Engineer: The target is the energy transducer TonB from Burkholderiales, possibly just one domain of it: MKIRRIVLLACCAVAACSTPTPGGKKGDEVGKKSDERVGSSNSLTLNGYKRELAQHLCGRNASKVYAERPQALLRSVIVLKYSMNGEGKLLRSEVLRSNHDKVTENIALASISNAAPFPKPSSLLVKNGKLEITETWLFNDDGRFQLRTIAQPQMSE

The starting design is a 76-residue minibinder: QSSSLEITYFVDGDELILVLESKKGIAVQFLKLENGKISEKELEKKFKEAEKVFKKINSKEFKKSREIIKKEFLGV

This is the structural model for those sequences.
């Protein structure tokens, strides 16, 4: 079964691409440090880019990230696939695997959207205008996570 | 059957992700793939770690899962 693609009608005469920028002053989408552009990645390999991307996700979601070693028994293990274009813009995300904890599932999905746009990937990694990333969220009991790509070694007990 | 254990797996890059879900929580193991396969040493190590987490509850499901993984991913 193919997933229906929503083809957004381009041109609204509205021209109202409601860019959510109600405050020109706030055009700081990072005026703080040029993070708004998020820059370009120097990584030529998927693994290198995934590591940089995971660090970016955790940085943008710092209050939802835990620093301790992942527990031996986790509240949730959620695998998402998300895609971006060659400019690092989020295109879509989807759940590949979930234990159906809606709270942590929603946190994982939000963590991706909260971090968009992403560092621009090397053109070597982009195929047909897209780059797909798979990542695993390891949730502790309080709903905070680590990402597999940069997770600390798991506790044995 | 004091507790059920659901085991699923999938591949992400050079890792096989093994997810073991029970009422007590979810254990995950990350097994390194070399050319799409797992060495017997890595497989034994990871399943032993998983059994430790669950204190050998439901060893029948562990044996079944181990055989499935061996059949599909055990390398030369």
């Amino acid at each position: 079964m193919k997933i229906r693609r929503i083809v957004l009608l381009a041109c609204c005469a509205v021209a109202a691409c409601s860019t959510p920028t109600p405050g020109g002053k706030k055009g700081d989408e990072v005026g703080k440090k040029s993070d708004e552009r998020v820059g370009s990645s120097n990584s030529l390999t998927l693994n290198g880019y995934k590591r940089e991307l995971a660090q970016h996700l955790c940085g943008r979601n710092a209050s939802k990230v835990y620093a301790e070693r992942p527990q031996a028994l986790l509240r949730s293990v959620i695998v998402l696939k998300y895609s971006m274009n060659g400019e690092g813009k989020l295109l879509r995300s989807e759940v590949l695997r979930s234990n159906h904890d809606k709270v942590t599932e929603n946190i994982a999905l939000a963590s991706i959207s909260n971090a968009a746009p992403f560092p621009k990937p090397s053109s070597l990694l982009v195929k047909n205008g897209k780059l797909e990333i798979t990542e695993t969220w390891l949730f502790n009991d309080d709903g905070r996570f680590q990402l597999r790509t940069i997770a600390q070694p798991q506790m044995s007990e | 059957q004091s507790s059920s254990l659901e085991i699923t797996y999938f591949v992400d890059g050079d890792e096989l992700i093994l997810v073991l879900e029970s009422k007590k929580g979810i254990a995950v193991q990350f097994l390194k793939l070399e050319n799409g396969k797992i060495s017997e040493k890595e497989l034994e190590k990871k399943f032993k770690e998983a059994e430790k987490v669950f204190k050998k509850i439901n060893s029948k499901e562990f044996k079944k899962s181990r055989e499935i993984i061996k059949k599909e991913f055990l390398g030369v």

Where do they meet?

Analyst: Three binder strands and part of a helix face a target surface built largely of strands and loops. It mixes hydrophobic residues, including Leu73, Val77 and Val79, with positively charged Lys50, Arg97 and Arg148. Every structure and binding outcome here is a computational estimate, with no measurement behind it.

Engineer: What happens with methionine in place of the binder's Phe10 and valine in place of Glu15?

Analyst: Phe10, on the first strand, rests against target Val79, while Glu15, on the second, forms a salt bridge with target Arg148. Predicted affinity falls steeply. The binder repositions, with Met10 meeting Ile6 and Leu8 as well as Val79, and Val15 only grazing Arg148. Losing the ring, the charge or both could be responsible.

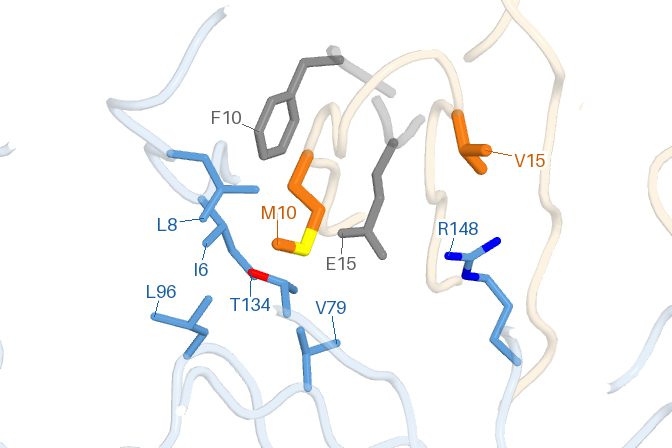
Methionine for Phe10 and valine for Glu15 near target Val79 and Arg148, with the old binder overlaid on the new pose, old side chains gray, new ones orange and target residues blue. Only one of the repeated predictions is pictured each time, with dashes for its possible hydrogen bonds; the text goes by what most predictions agree on, which may be fewer bonds.

Engineer: And serine for Glu15, aspartate for Glu21, leucine for Phe30 and valine for Lys52?

Analyst: Besides Glu15's bridge, second-strand Glu21 pairs with target Arg97 and touches Asn99. Third-strand Phe30 lies against Leu138 and Arg148, and helical Lys52 brushes Ser156. This mutant underperforms in silico. Asp21 keeps its bridge but misses Asn99, Leu30 misses Leu138, Val52 loses touch, and Ser15 hardly reaches Arg148, which binder Asp12 picks up. Smaller side chains may cover the site less well.

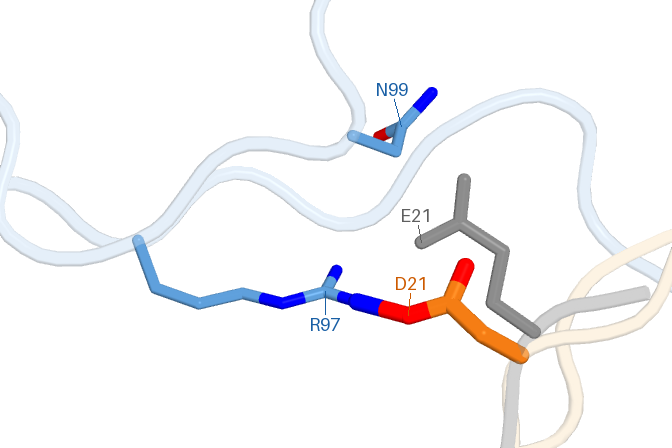
Aspartate for Glu21, with target Arg97 and Asn99.

Engineer: What about tyrosine in place of Phe10 with tryptophan in place of Ile26?

Analyst: Phe10 sits on Val79. Ile26, on the third strand, makes a backbone-to-backbone hydrogen bond with target Leu74 and nestles against Ser76, Val77 and Asn99. The pair is predicted to bind much worse, and no reliable complex emerges. The added hydroxyl or the bulky indole may not fit.

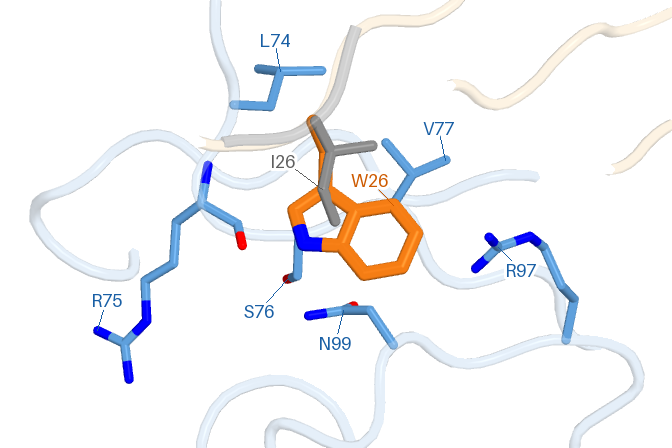
Tryptophan for Ile26, with target Leu74, Ser76, Val77 and Asn99.

Engineer: Alanine for Ile17 and glutamate for Ala27?

Analyst: Both strand residues make only light contact, Ile17 with target Thr136 and Ala27 with Ala72 and Leu73. The calculation disfavors the change. Ala17 loses touch, Glu27 merely skims its neighbors, and the shifted binder gives up its Phe30–Leu138 and Val53–Ala72 contacts. Gains at target Arg97 and Leu74 apparently do not compensate.

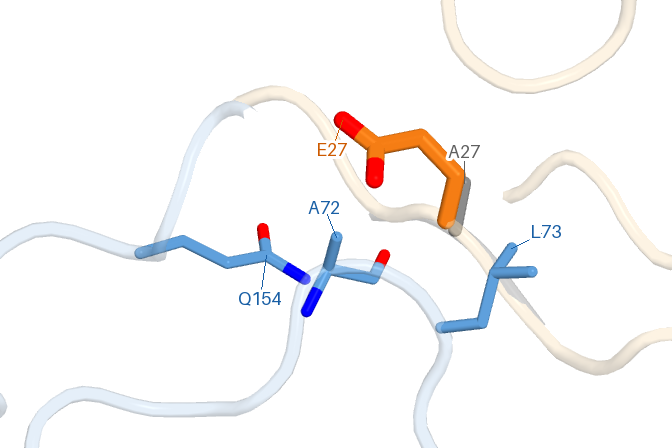
Glutamate for Ala27, with target Ala72, Leu73 and Gln154.

Engineer: Suppose proline replaces Ala27 and histidine replaces Val53.

Analyst: Ala27 brushes target Ala72 and Leu73, and Val53, in the first helix, leans on both. Predicted affinity falls. Pro27 now presses against Leu73, but His53 retains only Ala72. Proline lacks a backbone NH and may disturb the strand, while histidine may be too polar for this patch.

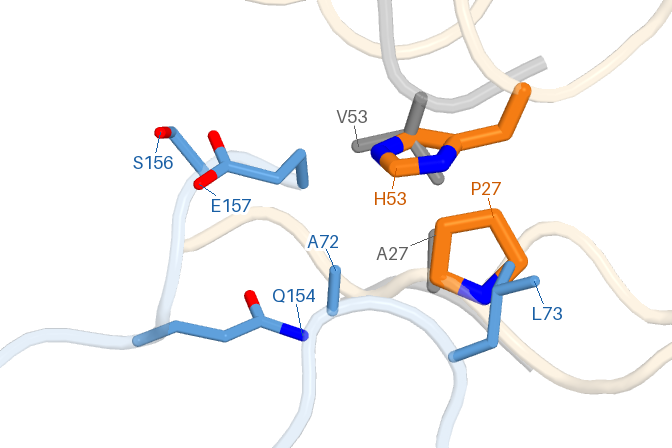
Histidine for Val53 and proline for Ala27, with target Ala72 and Leu73.

Engineer: How about alanine for Phe10, glutamate for Asp12, serine for Gly25 and asparagine for Phe54?

Analyst: Phe10 covers target Val79, and first-strand Asp12 bridges to Lys50 while touching Thr134. Gly25, on the third strand, skims Leu73 and Leu74, and loop residue Phe54 rests on Leu73. The mutant is strongly disfavored by the calculation, with no trustworthy placement. Stripping away both aromatic rings is a plausible cause, though the other substitutions may contribute.

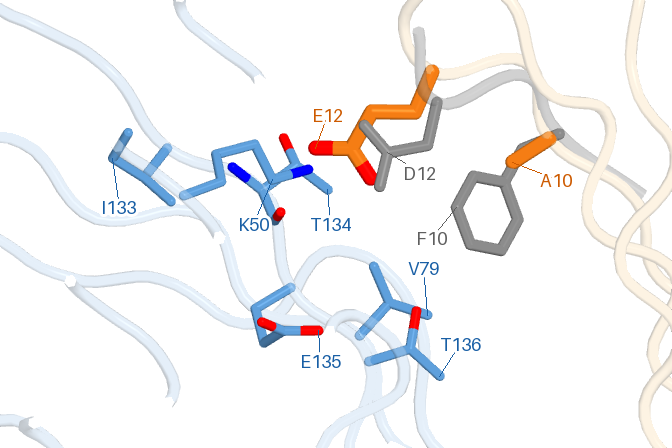
Glutamate for Asp12 and alanine for Phe10, overlaid on the earlier pose, with target Lys50, Val79 and Thr134.

Engineer: Glycine in place of Glu21, together with leucine in place of Ala27?

Analyst: Glu21 holds target Arg97 and Asn99, and Ala27 grazes Ala72 and Leu73. Predicted binding is about unchanged, so the starting sequence remains the working design. Gly21 makes no lasting contact and Leu27 only light ones. The Glu21 bridge therefore looks dispensable, unless leucine masks its loss.

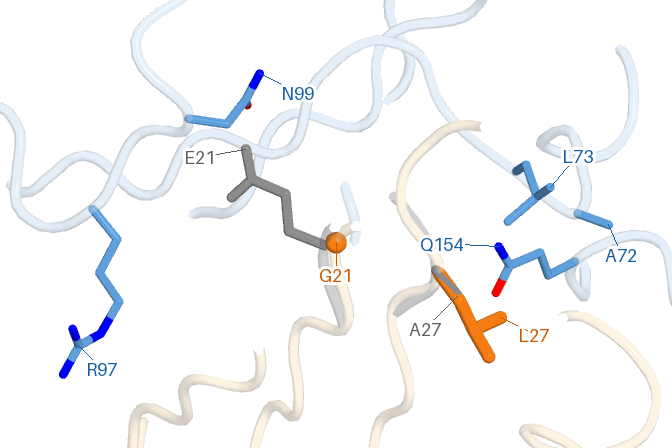
Leucine for Ala27 and glycine for Glu21, with target Ala72, Leu73, Arg97 and Asn99.

Engineer: Take arginine for Glu15, phenylalanine for Glu21, arginine for Lys24 and leucine for Val28.

Analyst: The glutamates pair with target Arg148 and Arg97. Loop residue Lys24 brushes Leu73, and third-strand Val28 lightly touches Leu74, Val77, Leu138 and Gln154. These substitutions are predicted to diminish binding greatly, leaving no dependable binding mode. Arg15 would put a positive charge beside Arg148, and repulsion may be part of the reason.

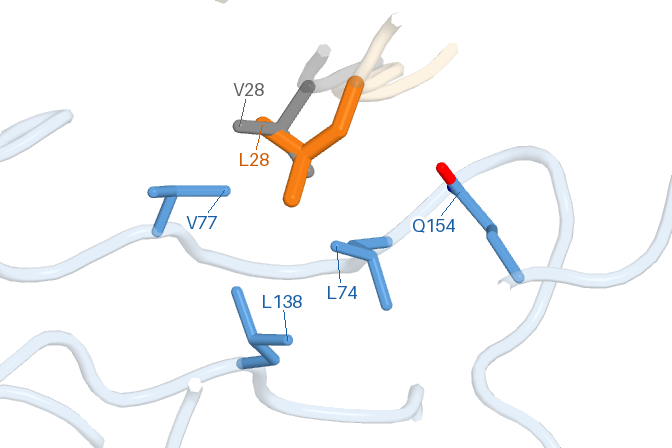
Leucine for Val28, with target Leu74, Val77, Leu138 and Gln154.

Engineer: What does tryptophan in place of Phe10 do alongside proline in place of Ala27?

Analyst: Phe10 meets target Val79, and Ala27 sits at the edge of Ala72 and Leu73. This mutant is predicted to bind worse. Trp10 spans Val79 and Arg97, and Pro27 contacts Leu73, but binder Asp12 slips off Thr134. The larger ring may displace its neighbors, although proline is common to this and an earlier decline.

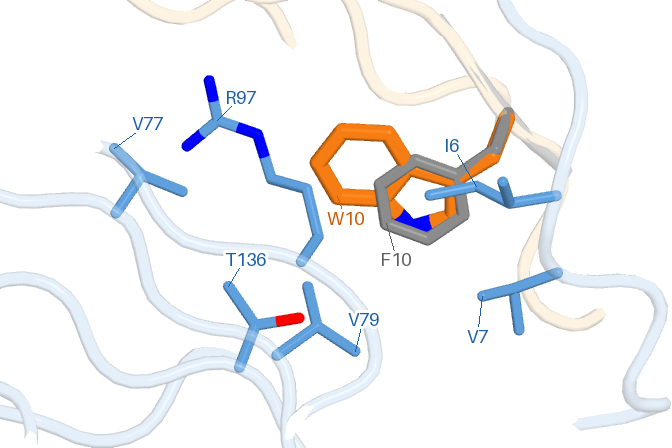
Tryptophan for Phe10, with the old binder overlaid on the new pose, near target Val79 and Arg97.

Engineer: Tyrosine for Thr8, aspartate for Lys24, lysine for Ile26 and lysine for Gly36?

Analyst: First-strand Thr8 grazes target Arg97, Lys24 grazes Leu73, and loop residue Gly36 has no stable partner. Ile26 lies against Ser76, Val77 and Asn99. The mutant underperforms badly in silico, and its docking is too uncertain to read. A charge at position 26, beside hydrophobic Val77, is one suspect.

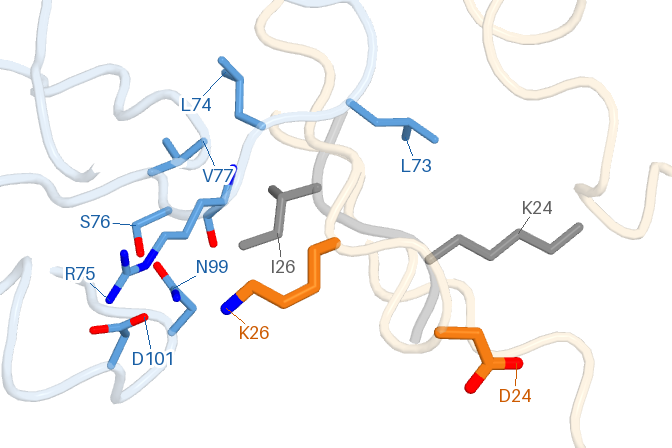
Lysine for Ile26 and aspartate for Lys24, overlaid on the earlier pose, with target Leu73, Ser76, Val77 and Asn99.

Engineer: And asparagine in place of Ala27 with isoleucine in place of Glu49?

Analyst: Ala27 has its light touch on target Ala72 and Leu73, while Glu49, in the first helix, has no regular partner. Predicted affinity rises, and both substitutions enter the working design. Asn27 hydrogen-bonds to the Ala72 backbone, and as the binder resettles, Phe10 gains Arg97 while Phe30 loses Leu138. Asparagine's amide is a good donor for a backbone carbonyl, so it is the likelier contributor. Ile49 stays off the target, though an indirect effect is possible.

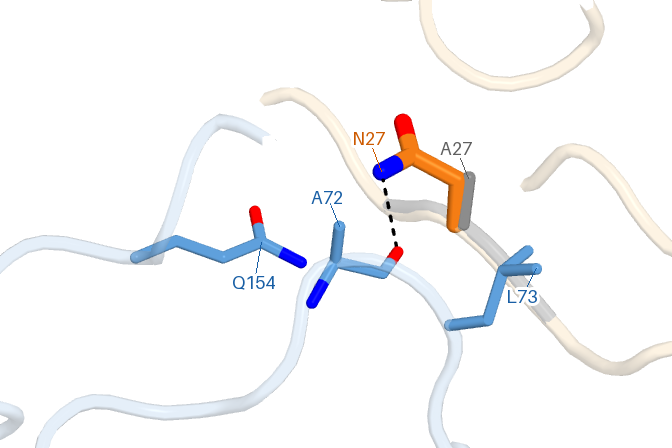
Asparagine for Ala27, with target Ala72, Leu73 and Gln154.

Engineer: From there, asparagine for Lys56 and lysine for Ile68?

Analyst: Lys56 is in a loop and Ile68 in the second helix, and neither engages the target. Predicted affinity holds level. The replacements also stay clear, which probably explains it, and they are not kept.

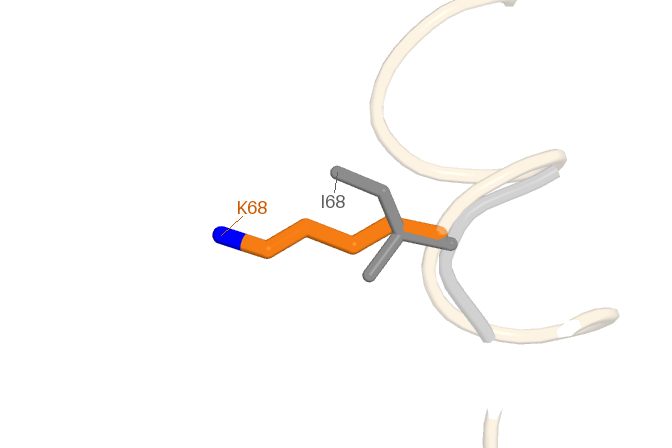
Lysine for Ile68, with no target residue close enough to draw.

Engineer: What of aspartate for Thr8, isoleucine for both Val19 and Glu21, and arginine for Lys24?

Analyst: Thr8 now has no consistent contact. Second-strand Val19 rests on target Arg97, Glu21 bridges to it, and Lys24 brushes Leu73. The mutant outperforms the working design in silico, and all four substitutions carry forward. Asp8 takes over the Arg97 bridge, Ile19 meets Val77, Arg24 lies against Leu73, and Ile21 makes no lasting contact. Binder Tyr9 gains a backbone hydrogen bond to Arg97, and Phe10 adds Leu96 and Thr134. Moving the negative charge may seat the first strand more closely, but no substitution is isolated.

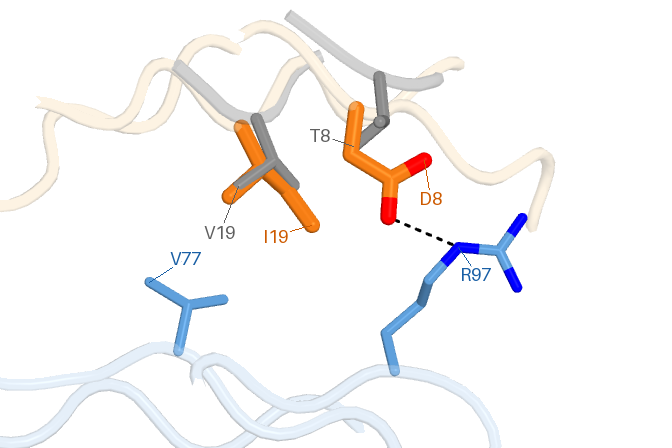
Isoleucine for Val19 and aspartate for Thr8, with target Val77 and Arg97.

Engineer: Serine in place of Asp12 and aspartate in place of Glu15?

Analyst: Asp12 pairs with target Lys50 and touches Thr134, and Glu15 pairs with Arg148. Predicted affinity drops sharply. Asp15 keeps its bridge, but Ser12 loses Lys50, and the Tyr9 hydrogen bond and Ile19–Val77 contact disappear. That points toward Asp12 as an anchor, though the shorter acid at 15 could also pull the binder out of position.

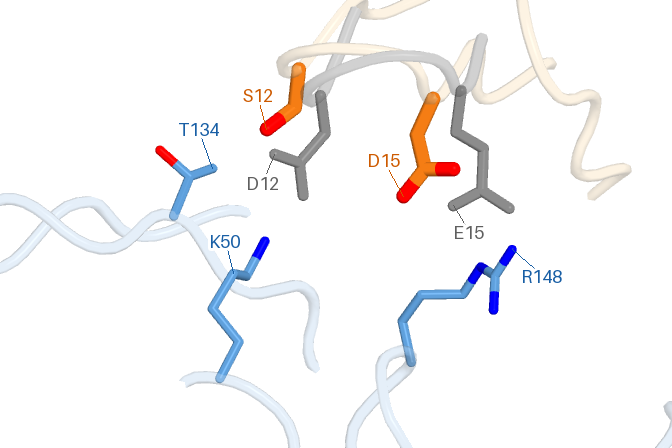
Serine for Asp12 and aspartate for Glu15, with target Lys50, Thr134 and Arg148.

Engineer: Leucine for Glu15, proline for Ile19, glycine for Arg24 and valine for Ile26?

Analyst: In that order, they touch target Arg148, Val77, Leu73 and the patch around Ser76. The combination is predicted to diminish binding. Leu15 meets Arg148 without pairing its charge, Pro19 loses Val77, and Gly24 scarcely reaches Leu73. Val26 keeps the backbone bond to Leu74 but misses Ser76. These losses probably add up, and proline may distort the second strand.

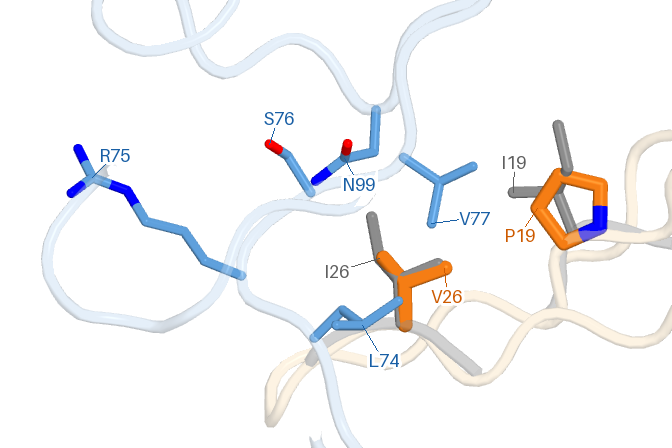
Valine for Ile26 and proline for Ile19, with the old binder overlaid on the new pose, near target Leu74, Ser76, Val77 and Asn99.

Engineer: Consider tyrosine for Asp8, aspartate for Glu15, alanine for Asn27 and arginine for Phe30.

Analyst: Asp8 bridges to target Arg97, Glu15 to Arg148, Asn27 bonds to Ala72, and Phe30 lies against Leu138 and Arg148. The calculation heavily disfavors this mutant. Tyr8 turns to target Ile6, Ala27 loses the hydrogen bond, and Tyr9 and Phe10 let go of Arg97. Asp15 still pairs with Arg148, but Arg30 brings a like charge close to it. Lost polar contacts and repulsion probably combine.

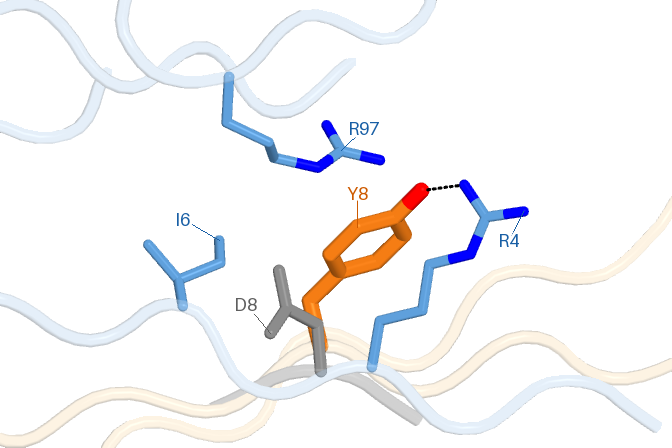
Tyrosine for Asp8, with the old binder overlaid on the new pose, near target Arg4, Ile6 and Arg97.

Engineer: And phenylalanine for Tyr9, lysine for Phe10, asparagine for Asp12 and isoleucine for Glu15?

Analyst: Tyr9 has its backbone bond with target Arg97, Phe10 contacts Val79, Leu96, Arg97 and Thr134, and the acids pair with Lys50 and Arg148. The mutant is predicted to bind far worse. Phe9 disengages, Lys10 retains only Arg97, Asn12 offers Lys50 just a hydrogen bond, and Ile15 merely rests on Arg148. Trading acids and a ring for neutral and positive side chains likely suits this basic surface poorly.

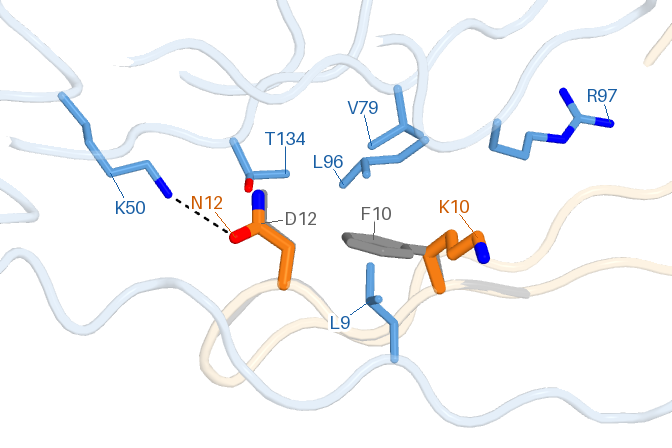
Lysine for Phe10 and asparagine for Asp12, with the old binder overlaid on the new pose, near target Lys50, Val79, Leu96, Arg97 and Thr134.

Engineer: Which design comes out best overall?

Analyst: The one carrying Asp8, Ile19, Ile21, Arg24, Asn27 and Ile49, which has a confidently modelled interface and is predicted to bind far better than the start: QSSSLEIDYFVDGDELILILISKRGINVQFLKLENGKISEKELEKKFKIAEKVFKKINSKEFKKSREIIKKEFLGV

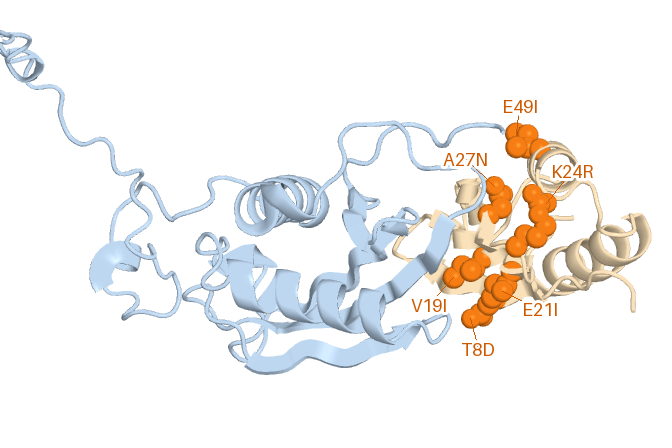
The whole final complex, with the target pale blue, the binder pale orange and side chains that differ from the start as orange spheres.

Engineer: So what does this target want from a binder?

Analyst: The predictions favor acids facing its positive charges: binder Asp8 at Arg97, Asp12 at Lys50 and Glu15 at Arg148. Between them they favor hydrophobic side chains, with Phe10 over Val79 and Leu96, Ile19 and Ile26 at Val77, and Phe30 against Leu138 and Arg148. At the target's Ala72–Leu73 loop, they favor Asn27 for hydrogen bonding, with Arg24, Val53 and Phe54 covering Leu73. Backbone bonds from Tyr9 and Ile26 complete the interface.

Every mutant altering Phe10, Asp12, Glu15 or Ile26 is predicted to bind worse, even with similar side chains, though each carries several substitutions, so individual blame is uncertain. The calculations also argue against prolines in the strands and against positive charges facing Arg148.